# Reading an antibody interface with a TonB C-terminal domain-containing protein

Target, a TonB C-terminal domain-containing protein from Pseudomonadota: MLTALLAAVLIQTAPAPSPPPVVWAEPPRVETPPKALEAGASGSVVLRCVFMENGAATNCVVVSETPAGMGFGREAIRGVRTARAQPGQTGPREVRLNFSTR

Starting antibody Fv: VH: QVQLVQSGAEVKKPGASVKVSCKGSGYTFADHGIHWVRQAPGQRLEWIGEIYPGFGQIKYNQKFKGRVTLTVDISASTAYMELSSLRSEDTAVYYCARTDEGEDQREGIAIWGQGTLVTVSS VL: DVVMTQSPLSLPVTPGEPASISCRSSQSLLFGDDDNYLNWYLQKPGQSPQLLIYGASNRASGVPDRFSGSGSGTDFTLKISRVEAEDVGVYYCMQDFYISDTFGQGTKVEIK

Backbone model:
């Protein structure tokens, strides 16, 4: 009985939910980098950006990039330059961009 | 602080092999590719190949005709370059290097080891 | 393979004067509208190469603003607005657009 309640509490106290994913008015442009295209490699990037009231992503940094050394991080930063979040999502946020060969 | 520290100078005879080590510190080794570049005396920098430990991809400059082997030991945070069938023209300083994708968002080869002189002489 | 061609190969300079180094690629290094996969390095005597410029025009951290890069596609230029004594060494361009990275021949900058 107590063990079952502790398991349920542990499940509910698993990693605190981060803010919801950014809802885009204009989505990021995801373009696989040239080195990755040549290699047939897919990739994933997590950016941390500061979102402005007009929805623009600013001061973006690469938090993680998998794999490294193929240009995914730099093309993720380029890809968010034209992106716009819907209103109400100001401040620091993490966003994930996935790059697929198909 | 991110560092790449290489093994010491080697003197080899033609036909022998050499294995140069490159130990990374100050970062998660598996997350970054390691490039190998050499420079013969008075010559340009010459790319040998690259290895991506976490991705498992290895690429070689075809000039070396399968004489080069790149490996990693992730648990030791160390990359290795082995060059076999040495010739006198393989006399060079051999560098390992890493891209710098951290806070600076650079994608070029930016972090270099100190170099390892390999001398091939009869 | 992509061939990287530098000019000049030797560049004697007077301190305080500008210097300019050209790099030409046999294939375009431009990705999309504005992303050039071209880097510049300085190798000072007895040292490992150091990154100066990445993406054709972005200064690496700690690089003085007297260094600037420009160009796109196949033609690129490194400029030093006012050469200092510590700027001597061999300058290399390098492409990382294609898997087999390639370097230019180098430009030896020395005080005349």

The site spans three neighboring parts of the target. The stretch from Arg29 to Ala39 presents the nonpolar rings of Pro33 and Pro34 among charged side chains. A loop from Pro67 to Gly71 exposes backbone groups near the strand residues Val62 and Glu65. A helix then carries Arg74, Arg78 and Arg81, along with Glu75.

Antibody residues are marked HC (heavy chain) or LC (light chain) and numbered sequentially along each chain, while unmarked residues belong to the target. Each mutant is made from and compared with the template, the best design so far. All structures and binding effects here are computed, not measured.

## 1. LC Asp35 to Lys

In CDR-L1, LC Asp35 forms a salt bridge with Arg74, rests against Arg78 and lies near the like-charged Glu75. What does reversing its charge do?

Prediction: Predicted affinity falls sharply, and the mutant cannot be placed reliably on the target. Repulsion from the arginines probably outweighs any attraction between lysine and Glu75.

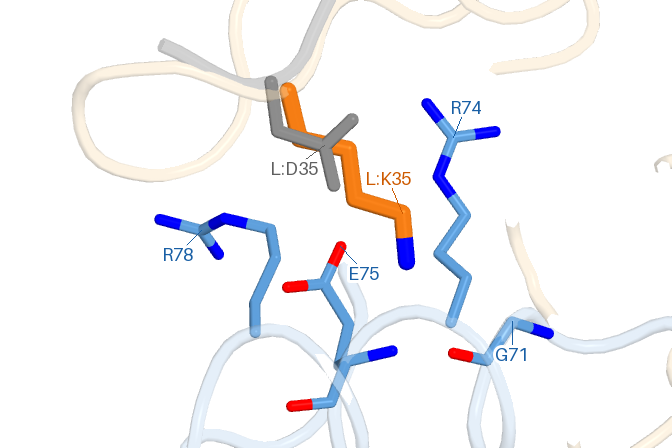
LC Asp35 (gray) to Lys (orange), overlaid on the template's pose, with target Arg74, Glu75 and Arg78 in blue. In every panel, a dashed line is a polar contact in that particular model; some don't hold up in repeat predictions, and the text doesn't count them.

## 2. LC Phe97 to Tyr

LC Phe97, in CDR-L3, lies against Pro34. Does adding a hydroxyl to its ring matter?

Prediction: Predicted affinity rises, and this mutant becomes the template. Tyrosine keeps the same contact, a common pairing of aromatic ring and proline, so the contacts do not explain the gain.

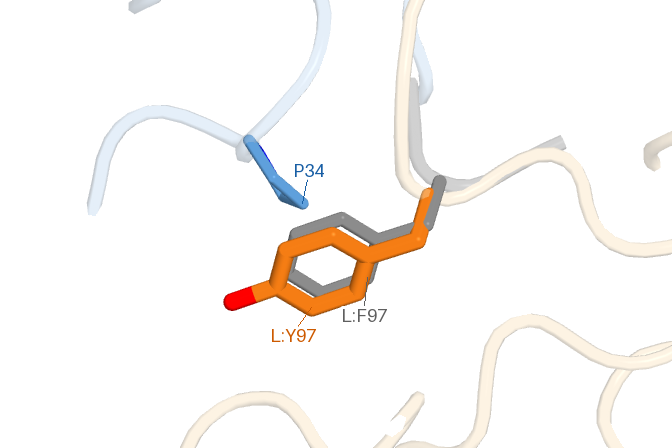
LC Phe97 to Tyr beside target Pro34.

## 3. LC Asp34 to Trp

LC Asp34 of CDR-L1 makes salt bridges with Arg78 and Arg81. How does a large aromatic side chain fare here?

Prediction: There is a steep fall in predicted affinity, with no dependable model of the complex. Tryptophan can stack against arginine, but that apparently does not make up for the lost charge and added bulk.

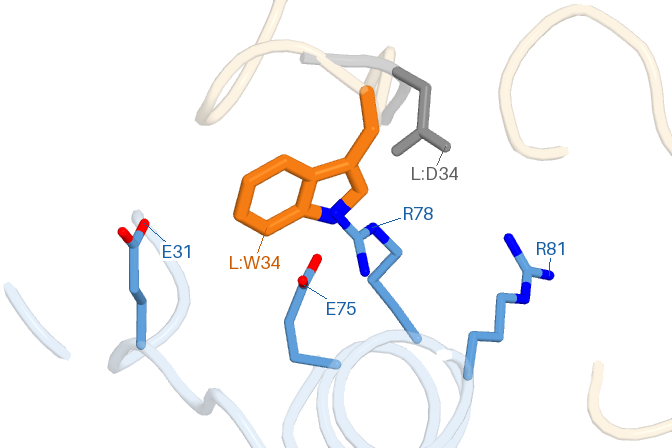
LC Asp34 to Trp, with target Glu31, Glu75, Arg78 and Arg81.

## 4. LC Tyr37 to Gln

Also in CDR-L1, LC Tyr37 nestles against Pro34 and Arg74 and hydrogen bonds to Glu75. What happens with glutamine?

Prediction: Predicted affinity falls a long way, and the binding arrangement becomes uncertain. Glutamine can donate a hydrogen bond, but it likely lacks the reach and flat surface that tyrosine uses here.

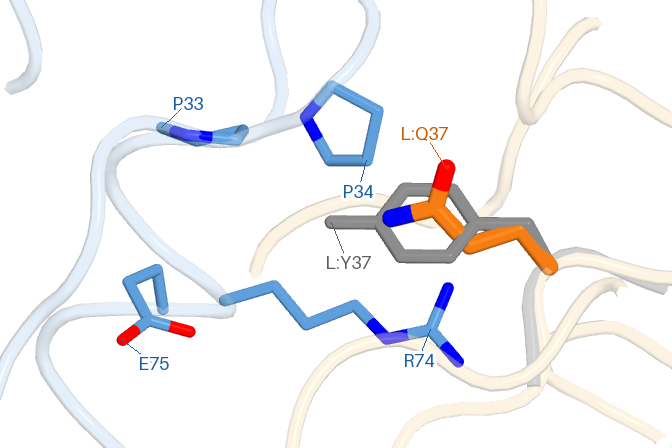
LC Tyr37 to Gln, with target Pro34, Arg74 and Glu75.

## 5. LC Phe31 to Tyr

The ring of LC Phe31, in CDR-L1, touches Glu31, Pro33, Pro34 and Glu75. What does a hydroxyl do at this position?

Prediction: Predicted affinity falls. Tyrosine keeps the prolines, reaches Thr32 and Leu37 and hydrogen bonds to the Thr32 backbone, but it leaves Glu31 and Glu75. The new bond may not repay the shift in packing.

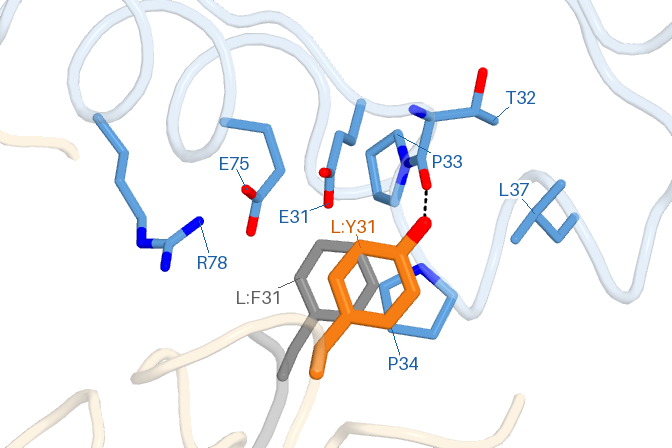
LC Phe31 to Tyr, with target Glu31 through Pro34, Leu37 and Glu75.

## 6. LC Phe31 to Asn

The template still has LC Phe31 against Glu31, Pro33, Pro34 and Glu75. What if the replacement is small and polar?

Prediction: A large fall in predicted affinity follows, leaving no trustworthy pose. Together with the tyrosine result, this suggests that the patch prefers a broad, wholly nonpolar side chain.

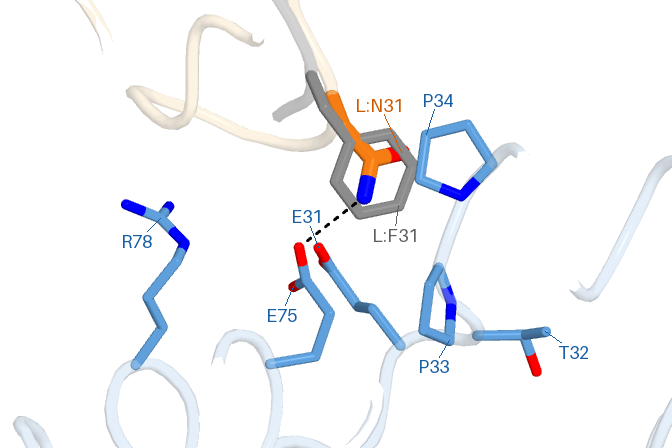
LC Phe31 to Asn, with target Glu31, Pro33, Pro34 and Glu75.

## 7. LC Asp34 to Gln

LC Asp34 pairs with Arg78 and Arg81. How does a polar but neutral side chain compare?

Prediction: Predicted affinity falls sharply, and the complex cannot be modelled with confidence. Since glutamine and tryptophan both fare badly, loss of the negative charge is a likelier cause than bulk alone.

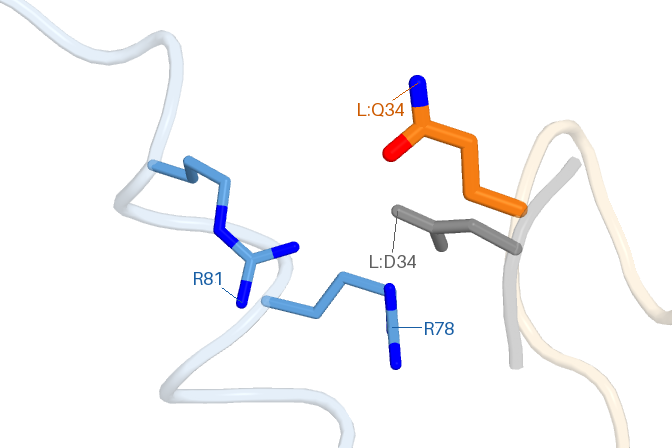
LC Asp34 to Gln beside target Arg78 and Arg81.

## 8. HC Gln105 to Tyr

In the template, HC Gln105 of CDR-H3 has no consistent contact with the target. What does tyrosine do in its place?

Prediction: Predicted affinity rises, making this the new template. Tyrosine settles against Val62, Glu65 and Gly73 and hydrogen bonds to Glu65. Elsewhere, LC Ile99 gains contact with Lys35, while HC Glu101 loses its packing against Glu65 and its bond to the Gly69 backbone. The rigid ring probably covers surface that the flexible glutamine does not hold.

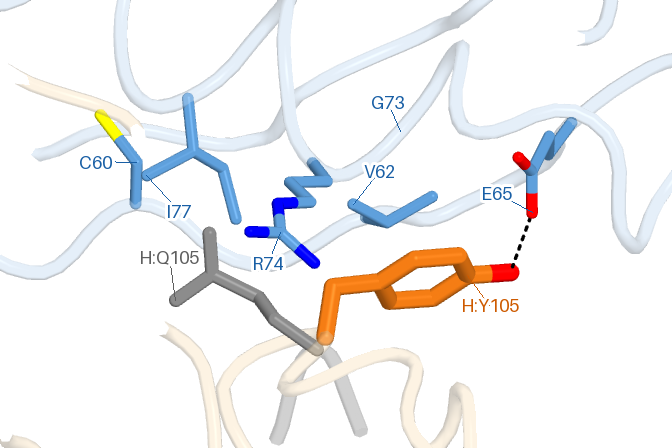
HC Gln105 to Tyr, with target Val62, Glu65 and Gly73.

## 9. HC Phe55 to Asp

HC Phe55, in CDR-H2, leans on Pro67. What comes of trading its ring for a short acidic side chain?

Prediction: The replacement is carried forward, because predicted affinity rises. Aspartate hydrogen bonds to the Ala68 backbone. HC Lys59 now bonds to the Gly69 backbone and touches Met70, and LC Phe31 reaches Thr32. HC Glu50 loses its salt bridge to Lys35 and HC Tyr52 its bond to Gly69, but HC Glu101 no longer sits near the like-charged Glu65. The target loop seems to suit polar partners, although the gain may reflect the whole rearrangement.

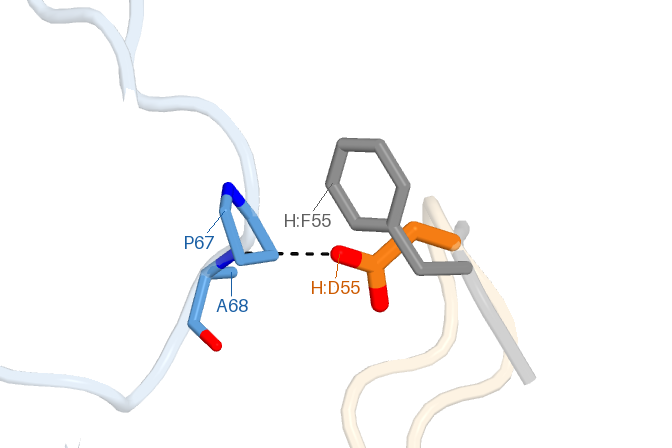
HC Phe55 to Asp near target Pro67 and Ala68, with the earlier antibody overlaid on the new pose.

## 10. LC Tyr97 to Phe

LC Tyr97 sits against Pro34. What happens if its hydroxyl is removed from the current template?

Prediction: Predicted affinity is about unchanged, and the template keeps tyrosine. Phenylalanine also meets Pro34, so the advantage of tyrosine in mutant 2 may depend on the surrounding design.

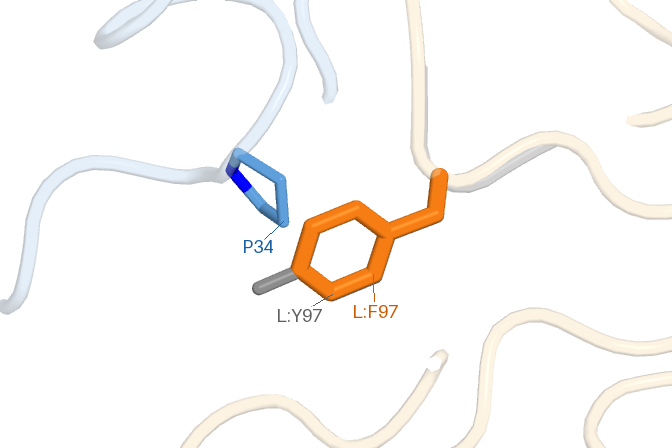
LC Tyr97 to Phe beside target Pro34.

## 11. HC Tyr52 to Leu and LC Asp96 to Tyr

HC Tyr52 of CDR-H2 covers Ala68 and Gly69, while LC Asp96 of CDR-L3 only grazes Lys35 and Arg74. What do these replacements do together?

Prediction: Predicted affinity falls steeply, and no reliable pose emerges. Leucine may fit the loop less well than a flat ring, or the new tyrosine may crowd the interface and remove a useful charge. The effects cannot be separated.

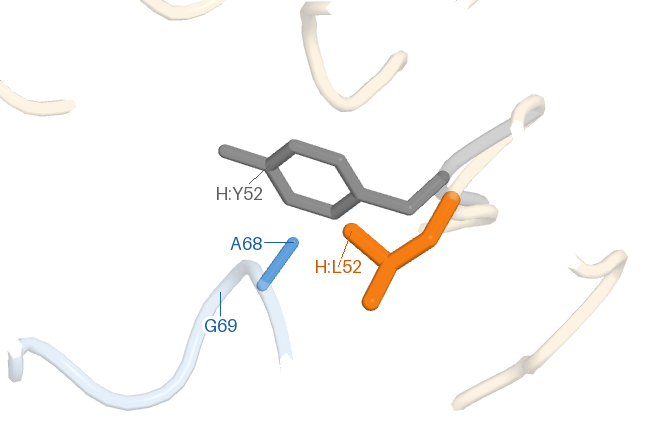
HC Tyr52 to Leu, overlaid on the template's pose, with target Ala68 and Gly69.

## 12. LC Asp34 to Ile

In this template, the salt bridge of LC Asp34 is with Arg78. How does a branched, nonpolar side chain fare?

Prediction: Predicted affinity falls. Isoleucine merely brushes Arg78, which again points to the missing charge. The fall is milder than with tryptophan or glutamine, but those mutants come from a different template.

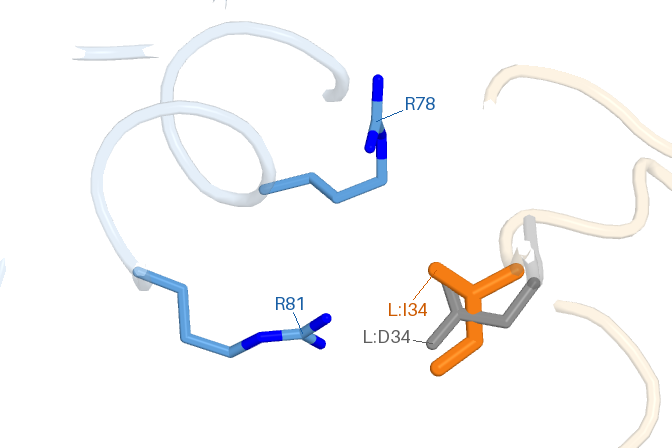
LC Asp34 to Ile, with target Arg78 and Arg81.

## 13. HC Gln57 to Ile

HC Gln57, in CDR-H2, hydrogen bonds to the backbone of Ala68. What does isoleucine do here?

Prediction: The result is a fall in predicted affinity. Isoleucine rests against Pro67, but its side chain cannot hydrogen bond, and the nonpolar contact apparently does not compensate.

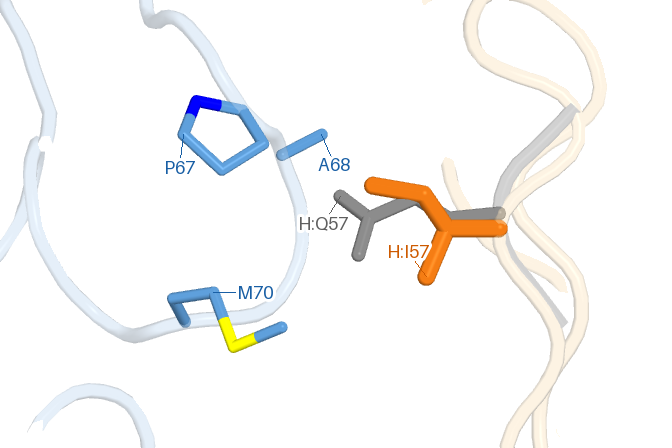
HC Gln57 to Ile, with target Pro67, Ala68 and Met70.

## 14. LC Gly55 to Asp

LC Gly55 of CDR-L2 makes only glancing contact with Arg74. What is the effect of another negative charge near the arginines?

Prediction: Predicted affinity holds roughly steady, and the template stays. The aspartate forms salt bridges with Arg74 and Arg78, and the HC Asp104 backbone bonds to Arg78. However, the salt bridges from LC Asp33 to Arg29 and from LC Asp34 to Arg78 disappear, as does the LC Asn36 backbone bond to Arg74. Gains and losses seem to cancel.

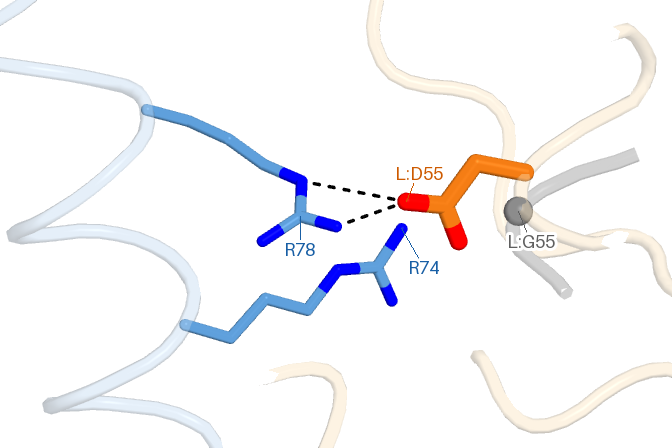
LC Gly55 to Asp beside target Arg74 and Arg78.

## 15. LC Tyr37 to Phe

LC Tyr37 lies against Pro34 and Arg74, with its hydroxyl bonded to Glu75. How does the ring alone perform?

Prediction: Predicted affinity falls sharply. Phenylalanine keeps the packing but cannot bond to Glu75. LC Phe31 also loses touch with Thr32, and HC Glu107 is no longer close to Glu65. A likely cost is leaving the charge of Glu75 without its polar partner.

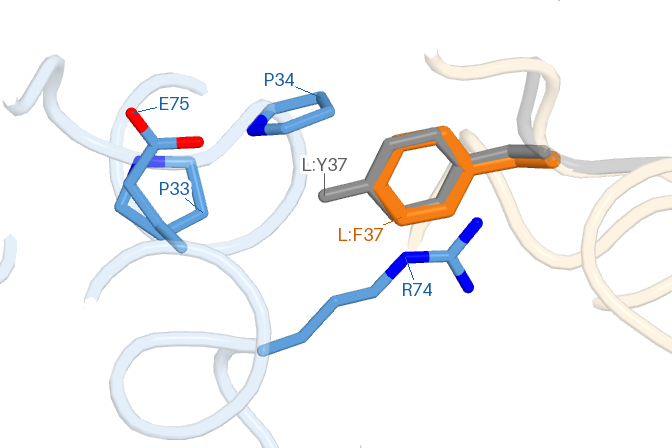
LC Tyr37 to Phe, with target Pro34, Arg74 and Glu75.

## 16. LC Tyr37 to Glu and LC Ile99 to Tyr

LC Tyr37 engages Pro34, Arg74 and Glu75. In CDR-L3, LC Ile99 touches Lys35, Glu38 and Ala39, and its backbone bonds to Glu38. What happens when both change?

Prediction: Predicted affinity falls far below the template's, and the pose is uncertain. Glutamate would bring a like charge toward Glu75. The other results at LC position 37 suggest that this replacement could suffice, so the effect of LC Tyr99 remains unknown.

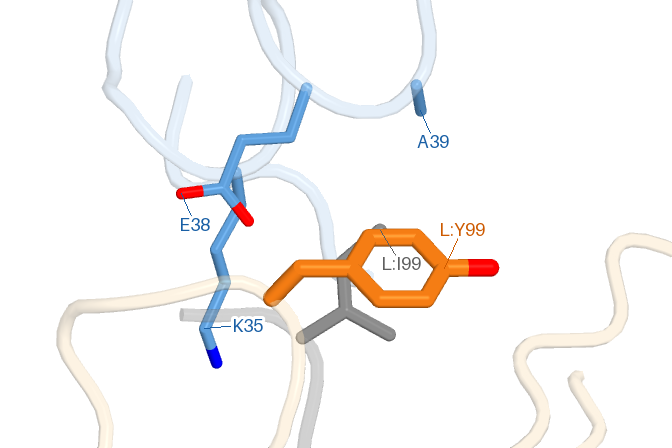
LC Ile99 to Tyr, with target Lys35, Glu38 and Ala39.

## 17. HC Arg106 to Phe and LC Gly32 to Arg

HC Arg106 of CDR-H3 makes no lasting target contact, and LC Gly32 of CDR-L1 just skims Glu31. What does this pair of replacements do?

Prediction: Predicted affinity rises, and both enter the template. LC Arg32 bonds to the Arg29 backbone, lies along Glu31 and forms a salt bridge with Glu75, which loses its bond to LC Tyr37. HC Tyr105 picks up packing against Glu65, while HC Phe106 finds no stable partner. The contacts point to LC Arg32, but neither replacement is tested alone.

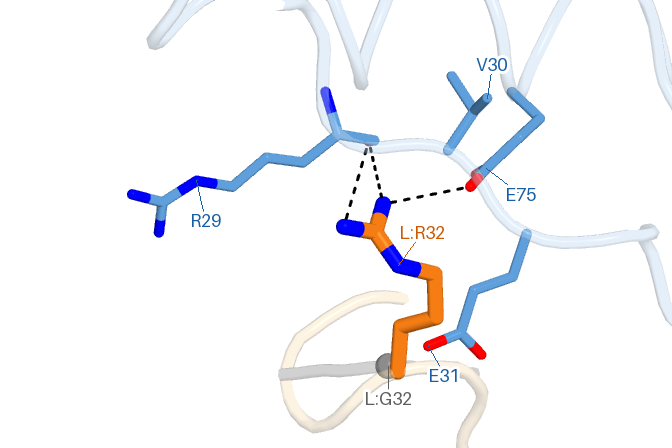
LC Gly32 to Arg, with target Arg29, Glu31 and Glu75.

## The resulting design

Mutant 17 is the best overall, with predicted affinity far above the start and a confidently modelled interface. It carries HC Phe55 to Asp, HC Gln105 to Tyr, HC Arg106 to Phe, LC Gly32 to Arg and LC Phe97 to Tyr.

Final sequence: VH: QVQLVQSGAEVKKPGASVKVSCKGSGYTFADHGIHWVRQAPGQRLEWIGEIYPGDGQIKYNQKFKGRVTLTVDISASTAYMELSSLRSEDTAVYYCARTDEGEDYFEGIAIWGQGTLVTVSS VL: DVVMTQSPLSLPVTPGEPASISCRSSQSLLFRDDDNYLNWYLQKPGQSPQLLIYGASNRASGVPDRFSGSGSGTDFTLKISRVEAEDVGVYYCMQDYYISDTFGQGTKVEIK

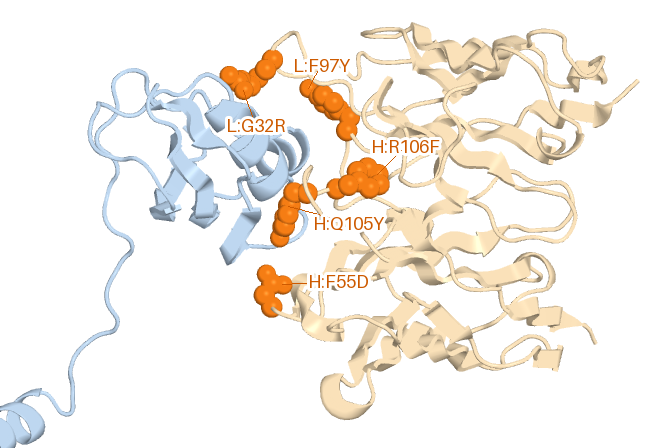
The final complex, with the target in pale blue, the antibody in pale orange and side chains that differ from the start as orange spheres.

## What this target wants from a binder

The predictions favor an interface anchored by CDR-L1: aspartates at LC 34 and 35 facing the arginine-rich helix, phenylalanine at LC 31 over Pro33 and Pro34, and tyrosine at LC 37. Target Glu75 appears to need a polar partner, supplied by LC Tyr37 or, in the final design, LC Arg32. Either tyrosine or phenylalanine at LC 97 can cover Pro34.

On the heavy chain, they favor tyrosine at HC 105 against Val62, Glu65 and Gly73, and polar side chains at HC 55 and 57 beside the Pro67 loop. HC Tyr52 and LC Ile99 also line the interface, though their individual importance is untested.

They disfavor removing the charge at LC 34, reversing it at LC 35, making LC 31 more polar, or taking the hydroxyl or ring from LC 37. An extra acid at LC 55 brings no predicted gain, so a new contact is best weighed against those it displaces.